# Minibinder interface with an Aquimarina winged helix-turn-helix regulator

An arginine on one of the target's helices stands out at this site, surrounded by polar, acidic and hydrophobic side chains of the binder. The target is a winged helix-turn-helix transcriptional regulator from Aquimarina, and the binder is a helical minibinder of 93 residues. Every structure and effect described here comes from computation, not measurement.

Target sequence: MKKIEENKNLIDELPCGVKTTMSVIGGKWKIRIIYALYLNINRFGVMHRHINNISKKMLTDSLRELEADGIIHRKVYAEVPPRVEYSLTELGKSLNKIINELNDWGLKNRHELIDQDNIKE

Starting binder sequence: PSPLERELHRVFDEQLGTVGDFYFLVIEAGDDRAAKRAILAQFRPFLPRARRVLARMRRKVAASGDPDLLALYDALFAMFESSARDVEALGRQ

The predicted pose of the binder on its target:
């Protein structure tokens, strides 16, 4: 494979599952939110406390996007005071194995990645 | 973690969870001022009740003599109060 036509990039032309996955969970925050839900951290204020450096706006926007993509559900309990909980859909739960593999790789290799720890945050 | 530290986390997760739920509901109400007024009407009596719970927790932490737990309490309390201010500010807009 010596040359790729300029209007037919090899990576963009493949049926790229990685591209599809990254369109859903890509960015700094979404995978952390999914991981928090896997750990039963399922209320906005508790997520905000436990996900380092996330702003309320970033959390709000990320939760809306994950809900729109069918990864999470939101449930509002009609009680006083109100209670709002998020949960993983079946599609969202199907990402747990992928997230565990990413976590395992990160933990195994963190010594090799010292200069890049801040970029990953 | 000690039983006291576990209680501290549990108490704050509940109160931060509830103020966070109010925050979310205010954001979801958007430009619906009647909805925001209804949300604030529930928030106003919640706030002093939550503060009493947190004050009792502070007394337990202070009595323990553990300066690290007190520092953790103070950080979580600042987060709670900051969130409460946000609910009030957004609810009035």
């Amino acid at each position: 494979m010596k040359k790729i036509e300029e209007n037919k990039n090899l990576i963009d032309e493949l049926p790229c599952g990685v591209k599809t996955t990254m369109s859903v969970i890509g960015g700094k925050w979404k995978i952390r939110i999914i991981y928090a839900l896997y750990l039963n951290i399922n209320r906005f204020g508790v997520m905000h406390r436990h996900i380092n450096n996330i702003s309320k706006k970033m959390l709000t926007d990320s939760l809306r996007e994950l809900e729109a993509d069918g990864i999470i559900h939101r449930k509002v309990y009609a009680e006083v005071p109100p209670r709002v909980e998020y949960s993983l859909t079946e599609l969202g739960k199907s990402l747990n194995k992928i997230i565990n593999e990413l976590n395992d790789w990160g933990l195994k290799n963190r010594h090799e990645l010292i200069d890049q720890d801040n970029i990953k945050e | 973690p000690s039983p006291l530290e576990r209680e501290l986390h549990r108490v704050f997760d509940e109160q931060l969870g509830t103020v966070g739920d109010f925050y979310f509901l205010v954001i979801e109400a958007g430009d619906d001022r009647a909805a925001k007024r209804a949300i604030l009407a529930q928030f106003r009596p919640f706030l002093p009740r939550a503060r009493r719970v947190l004050a009792r927790m502070r007394r337990k932490v202070a009595a323990s003599g553990d300066p690290d737990l007190l520092a953790l309490y103070d950080a979580l309390f600042a987060m709670f109060e900051s969130s409460a201010r946000d609910v009030e500010a957004l609810g009035r807009q």

That arginine is the target's Arg49. Binder helix 1 runs past it and along the target's Arg43, Pro81 and Val84, while helix 3 meets Arg49 and Lys56. Each candidate carries one binder mutation and is compared with the running best, initially the starting design.

## The Arg49 patch and the ends of helices 1 and 3

If the binder takes on L16W, its predicted engagement with the target is greatly impaired. Leu16, in helix 1, rests against the target's Arg49. Tryptophan keeps that contact and also reaches the target's Gly45, hydrogen-bonding to its backbone, but binder Met79 loses Arg49. The large ring probably crowds this patch.

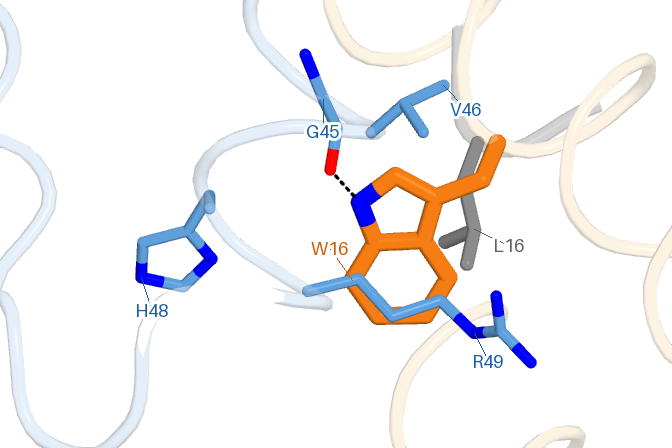
L16W with target Gly45, Val46, His48 and Arg49; in close-ups the old side chain is gray, the new one orange and the target's residues blue. Throughout, dashed lines are the polar contacts of just the one model drawn; a bond that most other predictions lack is treated as absent in the text.

Predicted binding, given A89E, stays about level. Neither alanine nor glutamate makes a lasting target contact from this spot in helix 3, so the new charge seems to have nothing to act on. The mutation is not kept.

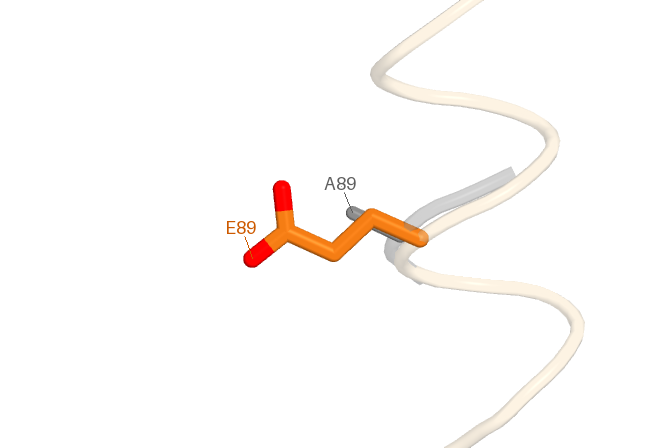
A89E, with no target residue near enough to draw.

In silico, L16Q should lower affinity for the target. Like tryptophan, glutamine touches the target's Gly45 as well as Arg49. Binder Asp86 settles closer against the target's Lys56, while binder Ser83 loses its hydrogen bond to that lysine. Reaching farther than leucine may be a poor fit here, and Leu16 stays.

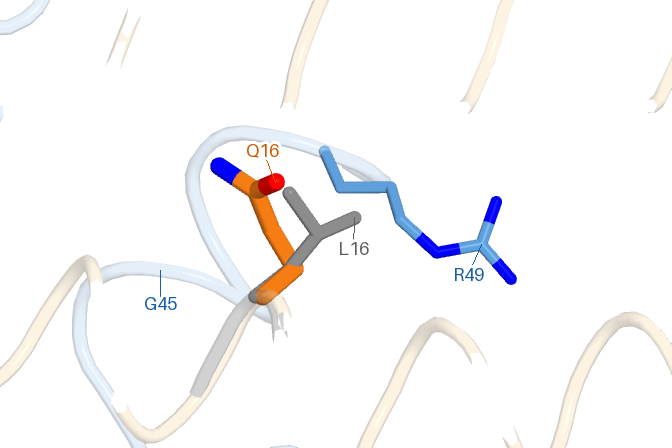
L16Q with target Gly45 and Arg49.

With E28S, engagement will likely be preserved. Glu28, in helix 1, forms salt bridges with the target's Arg64 and Arg74, whereas serine only grazes Arg64. Binder Ile27 picks up the target's Thr60, and Ser83 loses its bond to Lys56. The bridges appear dispensable, but the running best is unchanged.

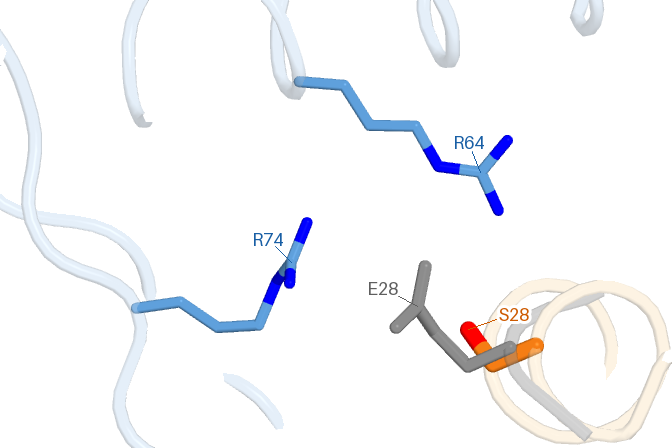
E28S with target Arg64 and Arg74.

## The Pro81 loop, Lys56 and the strands

Modelled binding rises with F46W. Phe46, in helix 2, only brushes the target's Pro81, while tryptophan lies against it. Aromatic faces pair well with proline rings, and the larger indole plausibly closes a gap. Binder Met79 also gains the target's His48, and the bond from Ser83 to Lys56 is lost. This candidate becomes the running best.

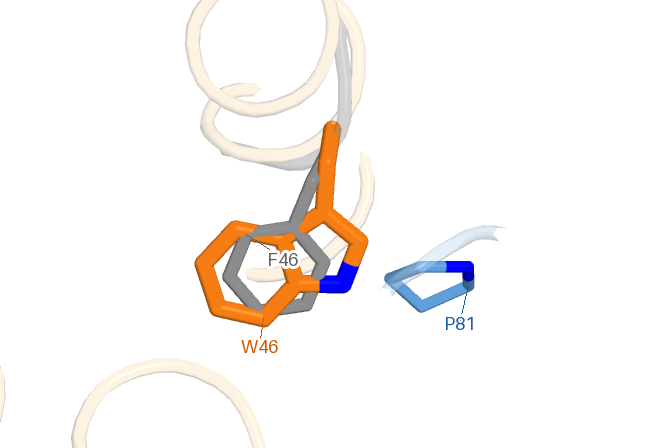
F46W with target Pro81.

D86N should lower computed affinity. Asp86, in helix 3, forms a salt bridge with the target's Lys56, which asparagine scarcely reaches, and binder Met79 loses His48. The two side chains are nearly the same size, so the missing charge is the likely cause. Asp86 stays.

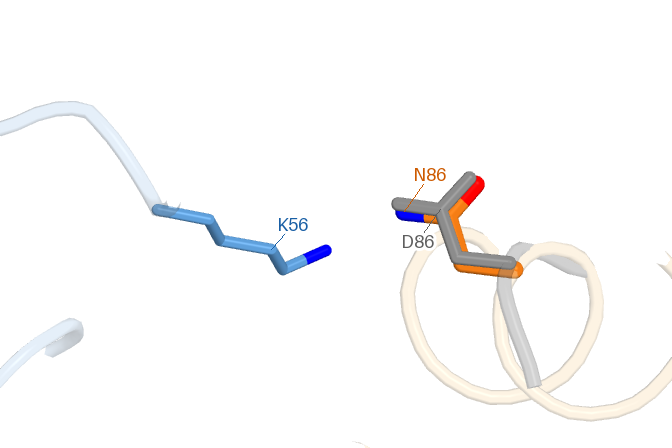
D86N with target Lys56.

If the binder takes on F24E, its engagement will likely be enhanced. Phe24, in helix 1, leans on the target's Arg74 and Val84. Glutamate instead lies against the target's Phe44 and Tyr86 and hydrogen-bonds to the tyrosine, while binder Glu28 loses its bridge to Arg64. A carboxylate that can accept a bond from the tyrosine hydroxyl seems to suit this spot better than a nonpolar ring. The running best now carries F46W and F24E.

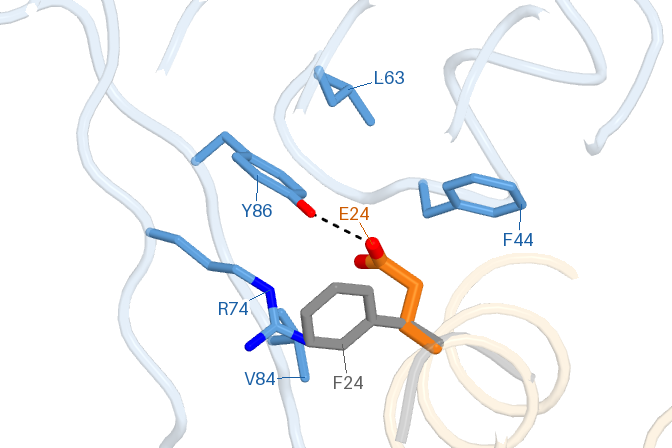
F24E with target Phe44, Leu63, Arg74, Val84 and Tyr86.

## Around the target's arginines

Given E28K, predicted binding holds about steady. Glutamate's bridge to the target's Arg74 gives way to one between lysine and the target's Glu67, with the lysine also lying against the like-charged Arg74. With partners of both signs nearby, this position apparently accepts either charge. Glu28 is retained.

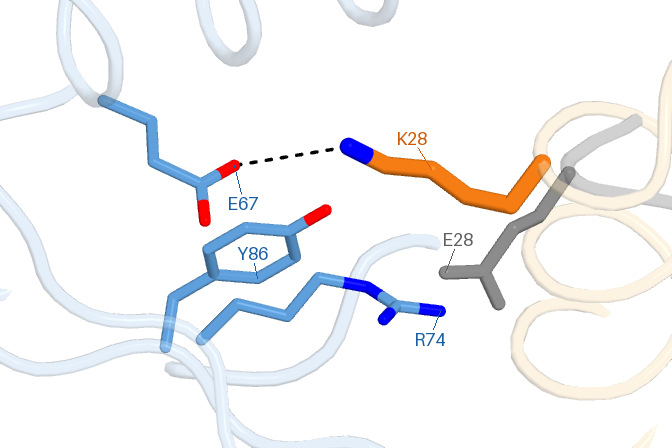
E28K with target Glu67, Arg74 and Tyr86.

In silico, L76K should leave affinity much as it is. Lysine keeps leucine's contact from helix 3 to the target's Arg49, but brings a positive charge close to it. Binder His9 loses a hydrogen bond and its close fit to that arginine, and Asp13 loses its salt bridge there. The contacts do not explain why this costs so little. The mutation is not adopted.

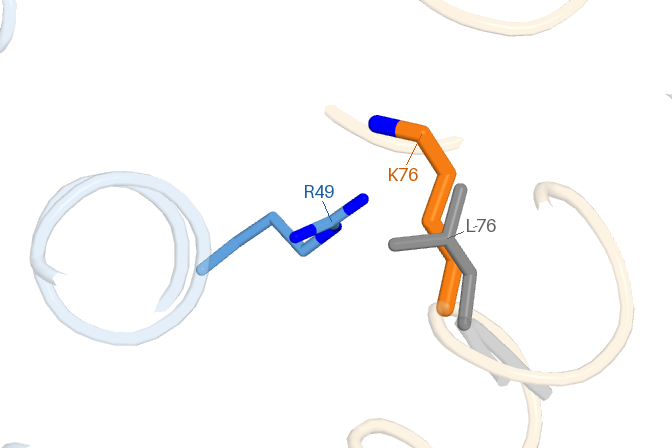
L76K with target Arg49.

With D21H, predicted engagement is severely impaired. Asp21, in the middle of helix 1, forms a salt bridge with the target's Arg43, fits against Arg83 and Val84, and hydrogen-bonds to the Val84 backbone. With histidine, no reliable bound arrangement emerges, so its contacts cannot be described. A bulkier, mostly neutral ring presumably cannot replace a small carboxylate in this anchoring role.

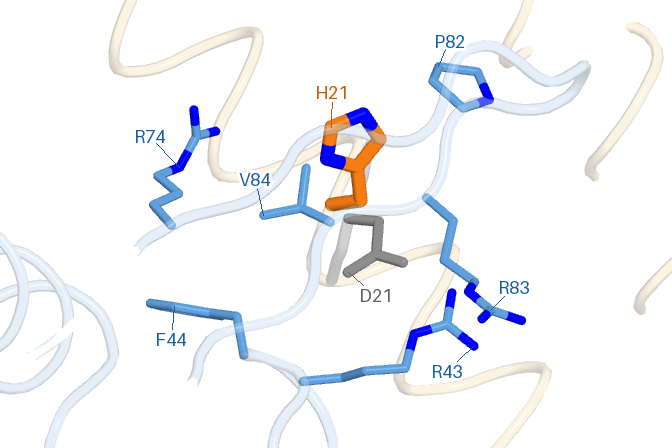
D21H with target Arg43, Phe44, Arg74, Pro82, Arg83 and Val84.

Computed binding stays about level with L16D. Aspartate exchanges leucine's nonpolar contact with the target's Arg49 for a salt bridge. Binder His9 loses a hydrogen bond and its close fit to Arg49, and Met79 loses His48. Unlike tryptophan and glutamine, aspartate stays clear of Gly45, which suggests that compactness matters more here than hydrophobicity. Leu16 remains.

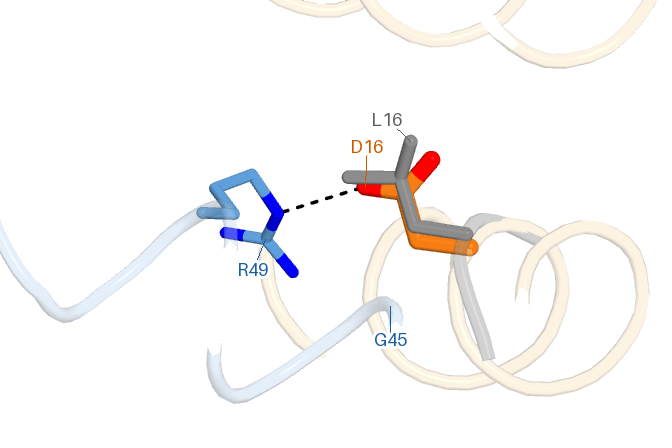
L16D with target Gly45 and Arg49.

## The Phe44 patch and the rim of Arg49

Y23E should have little effect on modelled affinity. Tyr23, in helix 1, lies against the target's Phe44 and Lys56. Glutamate gives up Phe44 but keeps Lys56 and adds a salt bridge to it. Binder Glu28 moves its bridge from Arg74 to Arg64, and His9 and Asp13 loosen against the target's Arg49 and Val46, respectively. Gains and losses may cancel, and the running best stands.

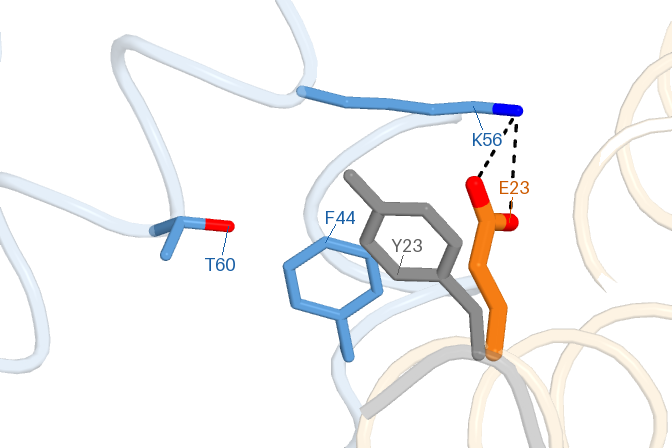
Y23E with target Phe44, Lys56 and Thr60.

If the binder takes on H9Y, its engagement will likely be preserved. His9, early in helix 1, both touches the target's Arg49 and hydrogen-bonds with it. Tyrosine keeps only the surface contact, so those bonds seem to add little. The mutation is not carried forward.

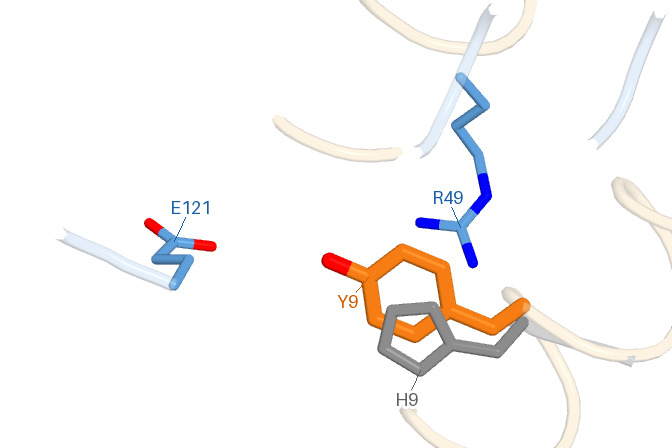
H9Y with target Arg49 and Glu121.

Predicted binding drops with E24K. Lysine still touches the target's Phe44, but loses glutamate's contact and hydrogen bond with Tyr86, while binder Glu28 moves against Arg74. Like the original phenylalanine, lysine cannot accept the tyrosine's bond, and its charge may be unwelcome near the target's Arg74. Glu24 stays.

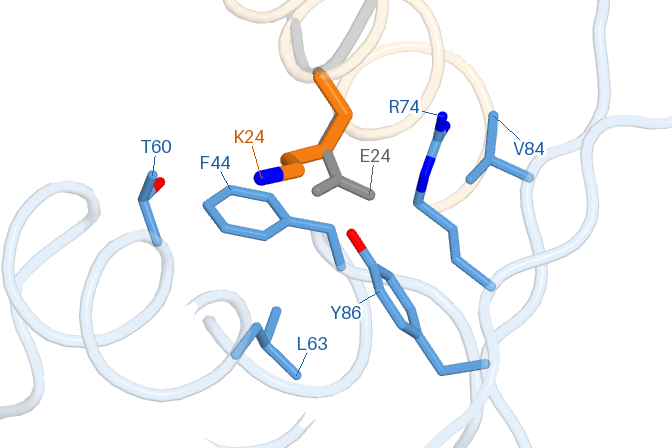
E24K with target Phe44, Thr60, Leu63, Arg74, Val84 and Tyr86.

In silico, M79E should make little difference to affinity. Met79, in helix 3, rests on the target's His48 and Arg49. Glutamate replaces these contacts with a hydrogen bond to His48, and binder His9 fits less closely against Arg49. This looks like an even trade, and methionine is kept.

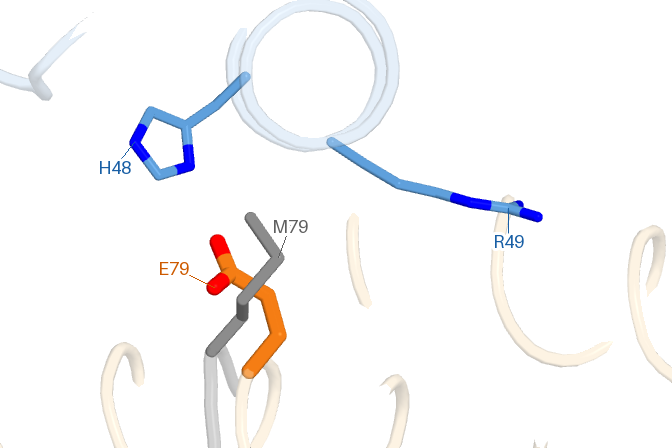
M79E with target His48 and Arg49.

With H9L, engagement is expected to be roughly preserved. Leucine makes none of histidine's hydrogen bonds and only skims the target's Arg49. As with tyrosine, the result suggests that the interface depends little on this side chain, and His9 stays.

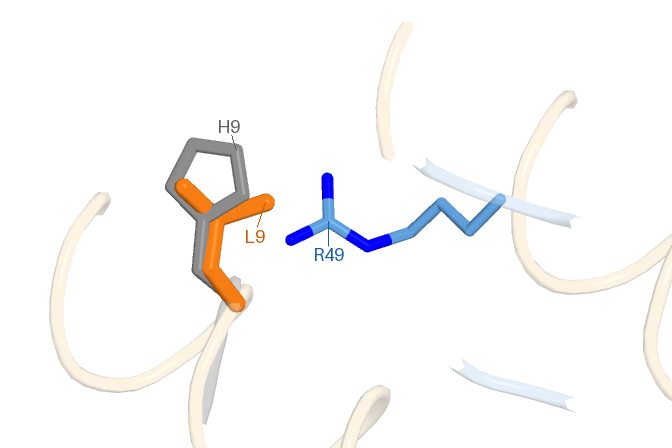
H9L with target Arg49.

## The whole interface

The best design overall carries F46W and F24E. Its modelled interface is confident, and it is predicted to bind far better than the starting design.

Final binder sequence: PSPLERELHRVFDEQLGTVGDFYELVIEAGDDRAAKRAILAQFRPWLPRARRVLARMRRKVAASGDPDLLALYDALFAMFESSARDVEALGRQ

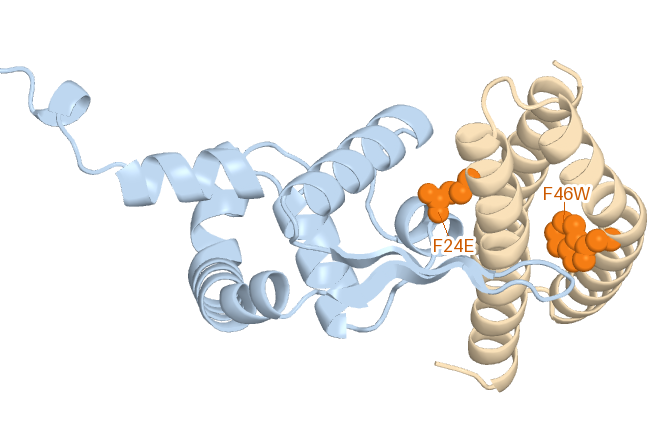
The final complex, with the target pale blue, the binder pale orange and the side chains that differ from the start as orange spheres.

The predictions favor acidic binder side chains at particular spots: Asp21 at the target's Arg43 and Val84 backbone, Glu24 at Tyr86, and Asp86 at Lys56. They also favor a broad aromatic, Trp46, against the target's Pro81. Binder Thr18, Phe22 and Leu25 line the same proline-containing loop, though their contribution is untested.

Beside the target's Arg49, the predictions favor a compact residue at binder position 16, either leucine or aspartate. Binder positions 9, 23, 28, 76, 79 and 89 tolerate the mutations tried, and new salt bridges at 16, 23 and 28 bring no clear predicted gain. The changes to avoid are side chains at 16 that reach toward Gly45, histidine at 21, lysine at 24 and loss of the negative charge at 86.